# Mutating a nanobody against a DUF2147 protein

The target is a DUF2147 domain-containing protein from Alphaproteobacteria.

Target sequence: MLRTIAAAAAFSCVAVAAQASELDGLWTTPTDGGVVEIFDCGGGVCARVVDAGPLRGQPGLTDIRNKDHALRGRPLKGLLVLQGFRGGPKTWAGGKAYDPATGDAAQTATLTLVSGQVLHVKGCVGPFCRTQVWRRKADAAL

Starting nanobody, numbered sequentially along the chain: QVQLQESGGGLVQPGGSLRLSCAASGTIFSLLPMGWYRQAPGKERELVASILIGGRTKYAESVEGRFTISRDNVKNTLYLQMNSLKPEDTAMYYCRDIFDSSWGQGTQVTVSS

Backbone model:
């Protein structure tokens, strides 16, 4: 007599708890004096532009280098540049990466936390890869 | 462009409470790290509290445990709940995108008996 009361362990714990990751916070990027914030966006790790050198005289600058002309009007400030990365505690993958300085979107991308202060953001289009080094920006002691 | 309007200041006795509001008239409030700053007479502006896009907060040591920053992304409003107010909290209070260089008019908070 086998009881299948096993039950429903269907658990349901689909709760993707919003978890602070080691990546969360402010980072400087090598392009155009950029600053981004990395955060948990519910579906993984995301990043948005929060500052860039060109914005300091023109806060309304837009994503003018995007290869999709319909997206060129969207503001650079607040622009999503990483989306949906999963993994950790050292390597995250499976997300999308976009560089507004070039208009390039990676087909695949990997985030690697080399130290608490240094993040490698690798993006590839086929066999051609580039890595940016992002450095943690000190907290709101801005 | 995002326009910010501070409100909720006033005169209050020591130990009292106020809630400051910062209403945004623009489209991207939820996409920005935000902060409350204050400037007392003869002093430089100082960061009082900040909230990042991801929700992480930070407070000046002088207000930690008494002040709470929060925001409502549906209403595009940033708040500063100020409890256990002291005369030293008397200042003009400003909200701002942390990485912007422009300032609004602010809202005055005066704590005196």

Every structure and effect here comes from comparing computer models of the interface, not from measurement.

## P33V, I53D and F99Y

In the starting nanobody, our first template, P33 rests on target V50. I53 contacts target E37, F39 and R48, while F99 lies against target L26, V35, V50, D51 and K137. Is the variant with all three mutations predicted to be better, worse or tied?

Prediction: Far worse.

The model cannot place it reliably. D53 beside acidic E37, or a tyrosine hydroxyl in a largely nonpolar patch, could be costly, but no mutation can be singled out.

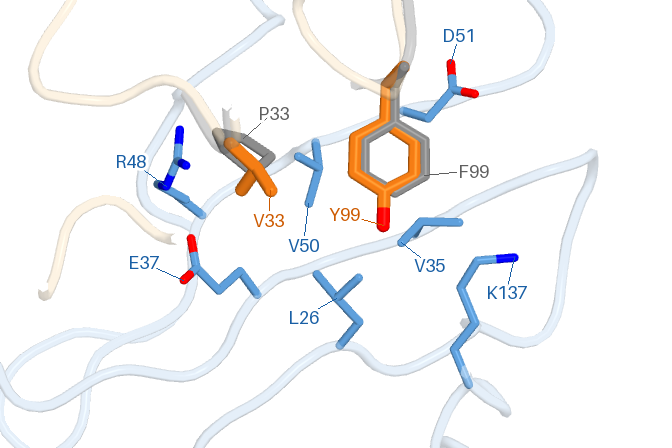
F99Y and P33V near target L26, V35 and V50, with old side chains gray, new ones orange and target residues blue. Throughout, dashed lines are the polar contacts of just the one model drawn; the text counts only contacts that most of the models share.

## D100F

The template's D100, in CDR3, only grazes target K77. In which direction does D100F push predicted binding?

Prediction: Sharply downward.

No dependable binding arrangement emerges. So faint a contact hardly explains this, though aspartate may offer a useful charge near K77 or help shape the loop.

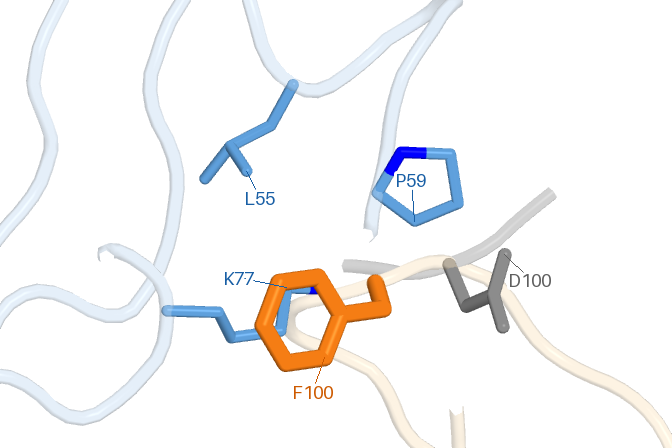
D100F overlaid on the template's pose, near target L55, P59 and K77.

## F99I

The template's F99 spans target L26, V35, V50, D51 and K137. Is the F99I variant predicted to be the better binder?

Prediction: No, it is much worse.

Its position on the target becomes uncertain. Isoleucine is hydrophobic too, but probably cannot cover the surface that a broad, flat ring does.

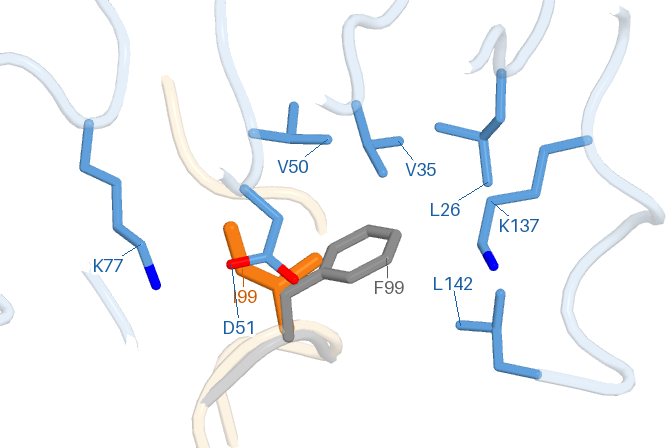
F99I overlaid on the template's pose, among target L26, V35, V50 and K137.

## L32H

In CDR1, L32 leans on target K77. Is predicted binding preserved, improved or reduced following L32H?

Prediction: Improved, and this variant becomes the template.

H32 touches the same lysine, so the contacts alone do not explain the gain. A polar ring may suit a residue that combines a hydrocarbon stem with a charged tip.

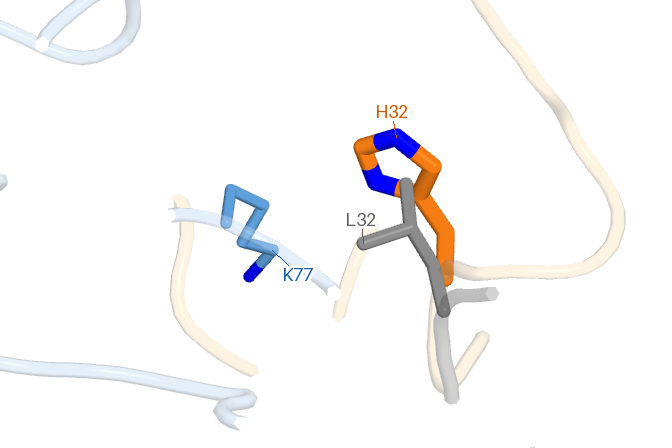
L32H beside target K77.

## L31P

Next door, L31 sits against target R48 and G78. Does L31P hurt predicted binding?

Prediction: Yes, it hurts badly.

The model finds no convincing fit. Proline restricts the backbone and has less reach than leucine, so it may distort CDR1 and leave R48 uncovered.

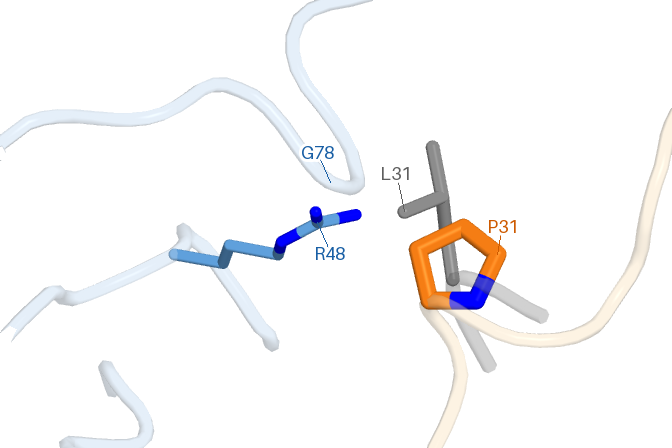
L31P near target R48 and G78.

## L52H

In CDR2, L52 nestles against target L26 and E37. If we introduce L52H, should we expect the binder to improve?

Prediction: No, expect a steep decline.

The complex is no longer modelled with confidence. The swap that helps at position 32 fails here, perhaps because this spot needs leucine's shape and nonpolar surface.

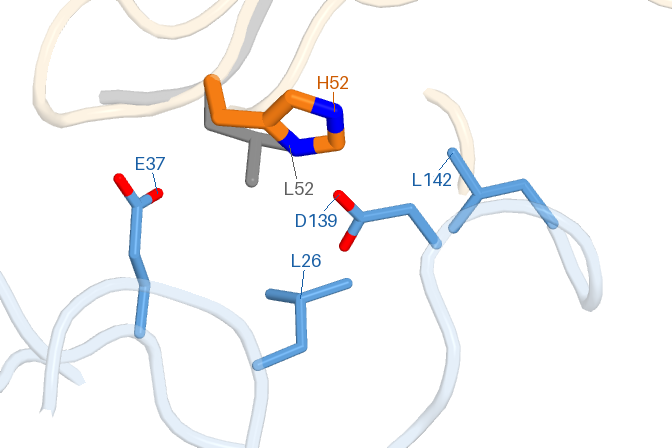
L52H overlaid on the template's pose, near target L26, E37 and D139.

## L31I, P33V and K58N

The template's L31 touches target R48 and G78, P33 touches target V50, and K58 touches target D139. Would you tag this variant's predicted binding as better, worse or tied?

Prediction: Better, so all three mutations join the template.

I31 keeps R48 but leaves G78, V33 stays on V50, and N58 adds a hydrogen bond to D139. Elsewhere, binder L52 reaches target D139, and binder D100 forms a salt bridge with target K77. The new polar contacts may help, but the credit belongs to the three mutations together.

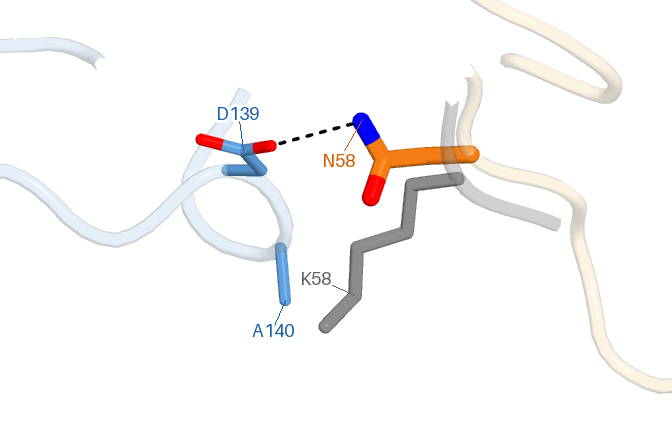
K58N beside target D139 and A140.

## L52V

The template's L52 now meets target L26, E37 and D139. Which way does L52V move predicted binding?

Prediction: Far downward.

The variant has no trustworthy placement. Valine is nonpolar but shorter and branched nearer the backbone, suggesting that this position needs reach as well as hydrophobicity.

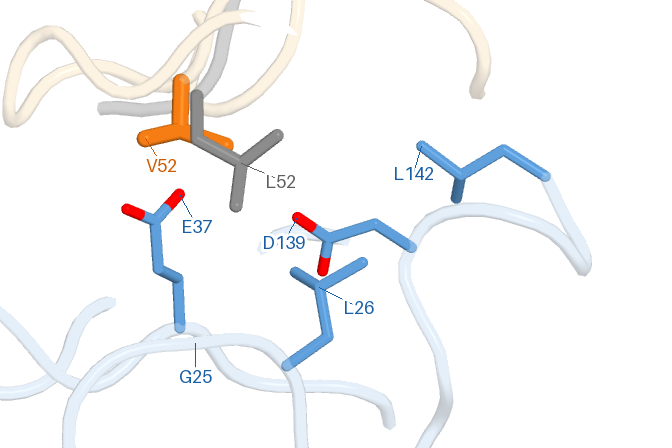
L52V overlaid on the template's pose, near target L26, E37 and D139.

## I31L, H32L and N58K

In the template, I31 contacts target R48, H32 contacts target K77, and N58 hydrogen-bonds to target D139. Does restoring all three starting residues give a better predicted binder?

Prediction: No, a much worse one.

L31 touches R48 and G78, and L32 still meets K77, but K58 merely brushes D139. Binder F99 gains target L26, while binder L52 loses D139 and binder D100 loses its salt bridge. This variant is simply the starting nanobody plus P33V, so V33 alone apparently cannot sustain the gains.

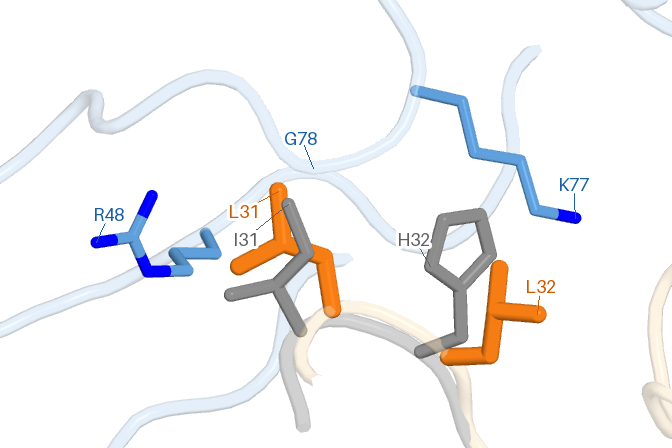
I31L and H32L near target R48, K77 and G78.

## L52K, G54F and D97Y

The template's L52 lies against target L26, E37 and D139. The backbone of G54 hydrogen-bonds to E37, and D97 makes a salt bridge with target K77. Do these mutations preserve, improve or reduce predicted binding?

Prediction: They reduce it greatly.

No clear binding mode remains. A charge replaces the leucine, a ring replaces glycine, and the acid facing K77 disappears; any of these could contribute.

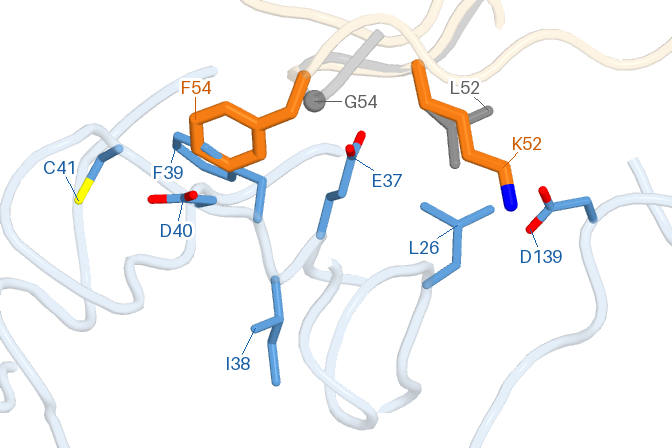
L52K and G54F overlaid on the template's pose, near target L26, E37, F39 and D139.

## L52S

The template still has L52 against target L26, E37 and D139. Is L52S predicted to hurt binding?

Prediction: Yes, severely.

Again the model cannot settle on a placement. Small, polar serine probably leaves a gap, consistent with histidine and valine also failing to reproduce leucine's fit.

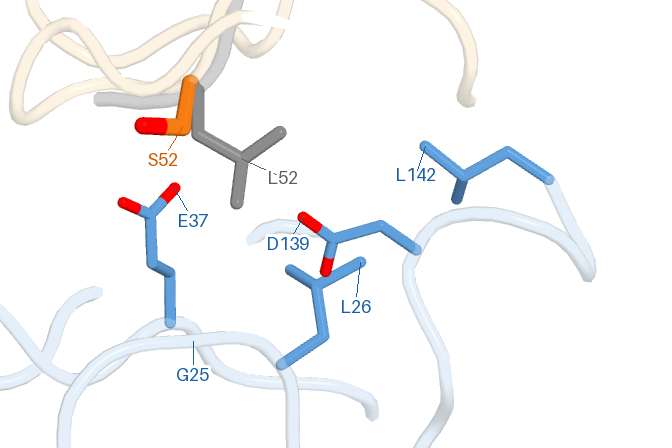
L52S overlaid on the template's pose, near target L26, E37 and D139.

## I53Y

The template's I53 presses against target E37, F39 and R48, and its backbone hydrogen-bonds to E37. Should we expect I53Y to improve the binder?

Prediction: No, expect a large drop.

Y53 keeps the hydrogen bond and touches F39 and R48, but loses its packing against E37. Binder I31 loses R48, binder L52 loses target D139, and binder R56 approaches the like-charged target R136. The larger ring may nudge the surrounding interface out of alignment.

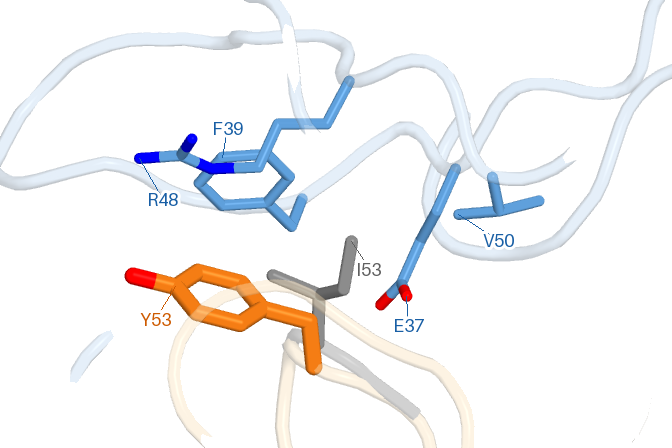
I53Y among target E37, F39, R48 and V50.

## F29I

The template's F29, in CDR1, makes no lasting contact with the target. Is the F29I variant predicted to be better, worse or tied?

Prediction: Better, and it takes over as the template.

I29 has no stable contact either. However, binder F99 gains a backbone hydrogen bond to target K77, while binder L52 loses target D139 and binder D100 loses its salt bridge to K77. The benefit is presumably indirect, perhaps through how the loops sit, and those two lost contacts appear dispensable.

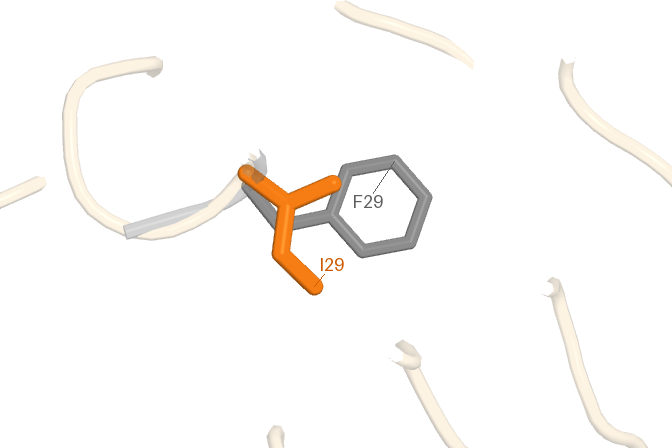
F29I, with no target residue close enough to draw.

## V33N, L52D and G54K

The template's V33 covers target V50, while L52 packs against target E37 and G54 hydrogen-bonds to it through the backbone. In which direction do these mutations push predicted binding?

Prediction: Steeply downward.

The model offers no credible complex. Two nonpolar side chains turn polar, one placing an acid beside E37, and glycine's flexibility is lost. Their separate costs are unknown.

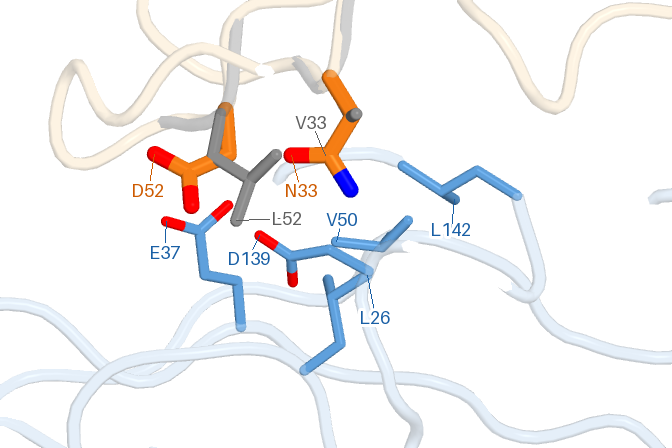
V33N and L52D overlaid on the template's pose, near target L26, E37 and V50.

## I31S

The template's I31 rests on target R48. Is the I31S variant predicted to bind better?

Prediction: No, it is worse.

S31 still touches R48, but binder framework residue L47 loses contact with target L142. Serine probably covers less of the arginine's hydrocarbon stem than isoleucine does.

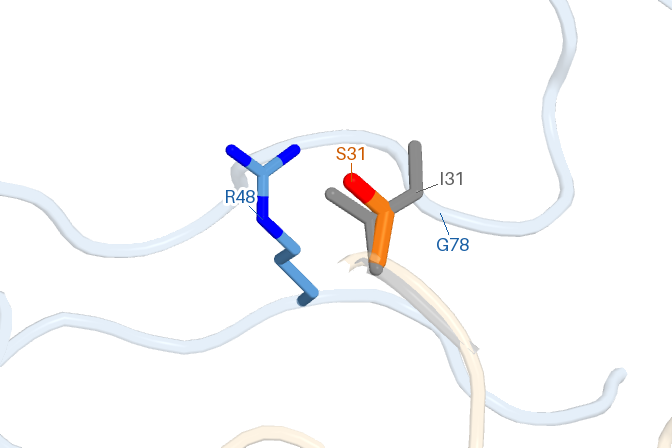
I31S near target R48 and G78.

## G54S, N58K and D100S

In the template, G54 hydrogen-bonds through its backbone to target E37, N58 hydrogen-bonds to target D139, and D100 skims target P59 and K77. Is predicted binding preserved, improved or reduced by this trio?

Prediction: Reduced, so the template stands.

S54 adds a second hydrogen bond to E37, K58 forms a salt bridge with D139 and touches target L142, and S100 only grazes K77. Meanwhile, binder I98 and F99 both lose L142. The lost nonpolar packing may outweigh the new polar bonds, though no single mutation can be blamed.

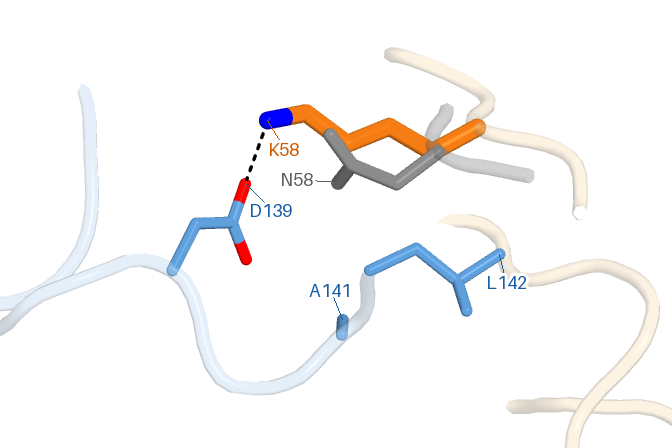
N58K near target D139, A141 and L142.

## What this target wants

The best design carries F29I, L31I, L32H, P33V and K58N. Its interface is modelled confidently, and it is predicted to bind far better than the starting nanobody.

Final sequence: QVQLQESGGGLVQPGGSLRLSCAASGTIISIHVMGWYRQAPGKERELVASILIGGRTNYAESVEGRFTISRDNVKNTLYLQMNSLKPEDTAMYYCRDIFDSSWGQGTQVTVSS

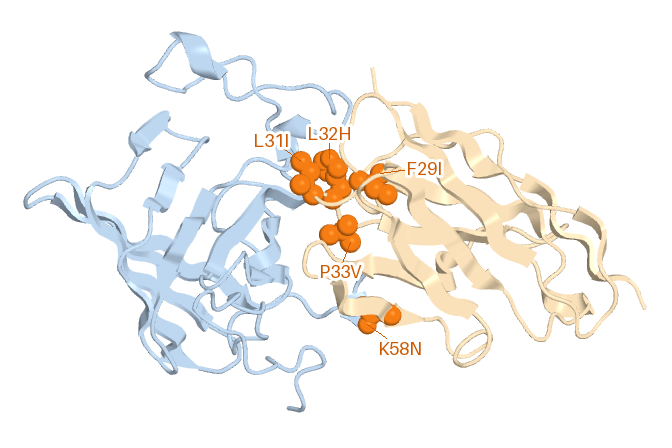
The final complex, with the target pale blue, the binder pale orange and side chains that differ from the start as orange spheres.

The predictions favor closely fitted hydrophobic side chains on the binder: leucine at 52 against target E37, isoleucine at 53 against target E37, F39 and R48, and phenylalanine at 99 across target V50, D51, K137 and L142. Around them, binder I31 covers target R48, V33 covers target V50, and L47 and I98 meet target L142. Away from the interface, isoleucine is preferred to phenylalanine at 29.

The favored design also engages three charged target residues. E37 takes backbone hydrogen bonds from binder I53 and G54. K77 meets binder H32, a salt bridge from D97 and the backbone of F99. D139 pairs with binder R56 and N58.

The predictions argue against replacing binder L52, enlarging I53 to tyrosine, trading F99 for isoleucine, putting proline or serine at 31, or putting phenylalanine at 100. They also caution against pursuing extra polar bonds at the expense of nonpolar packing.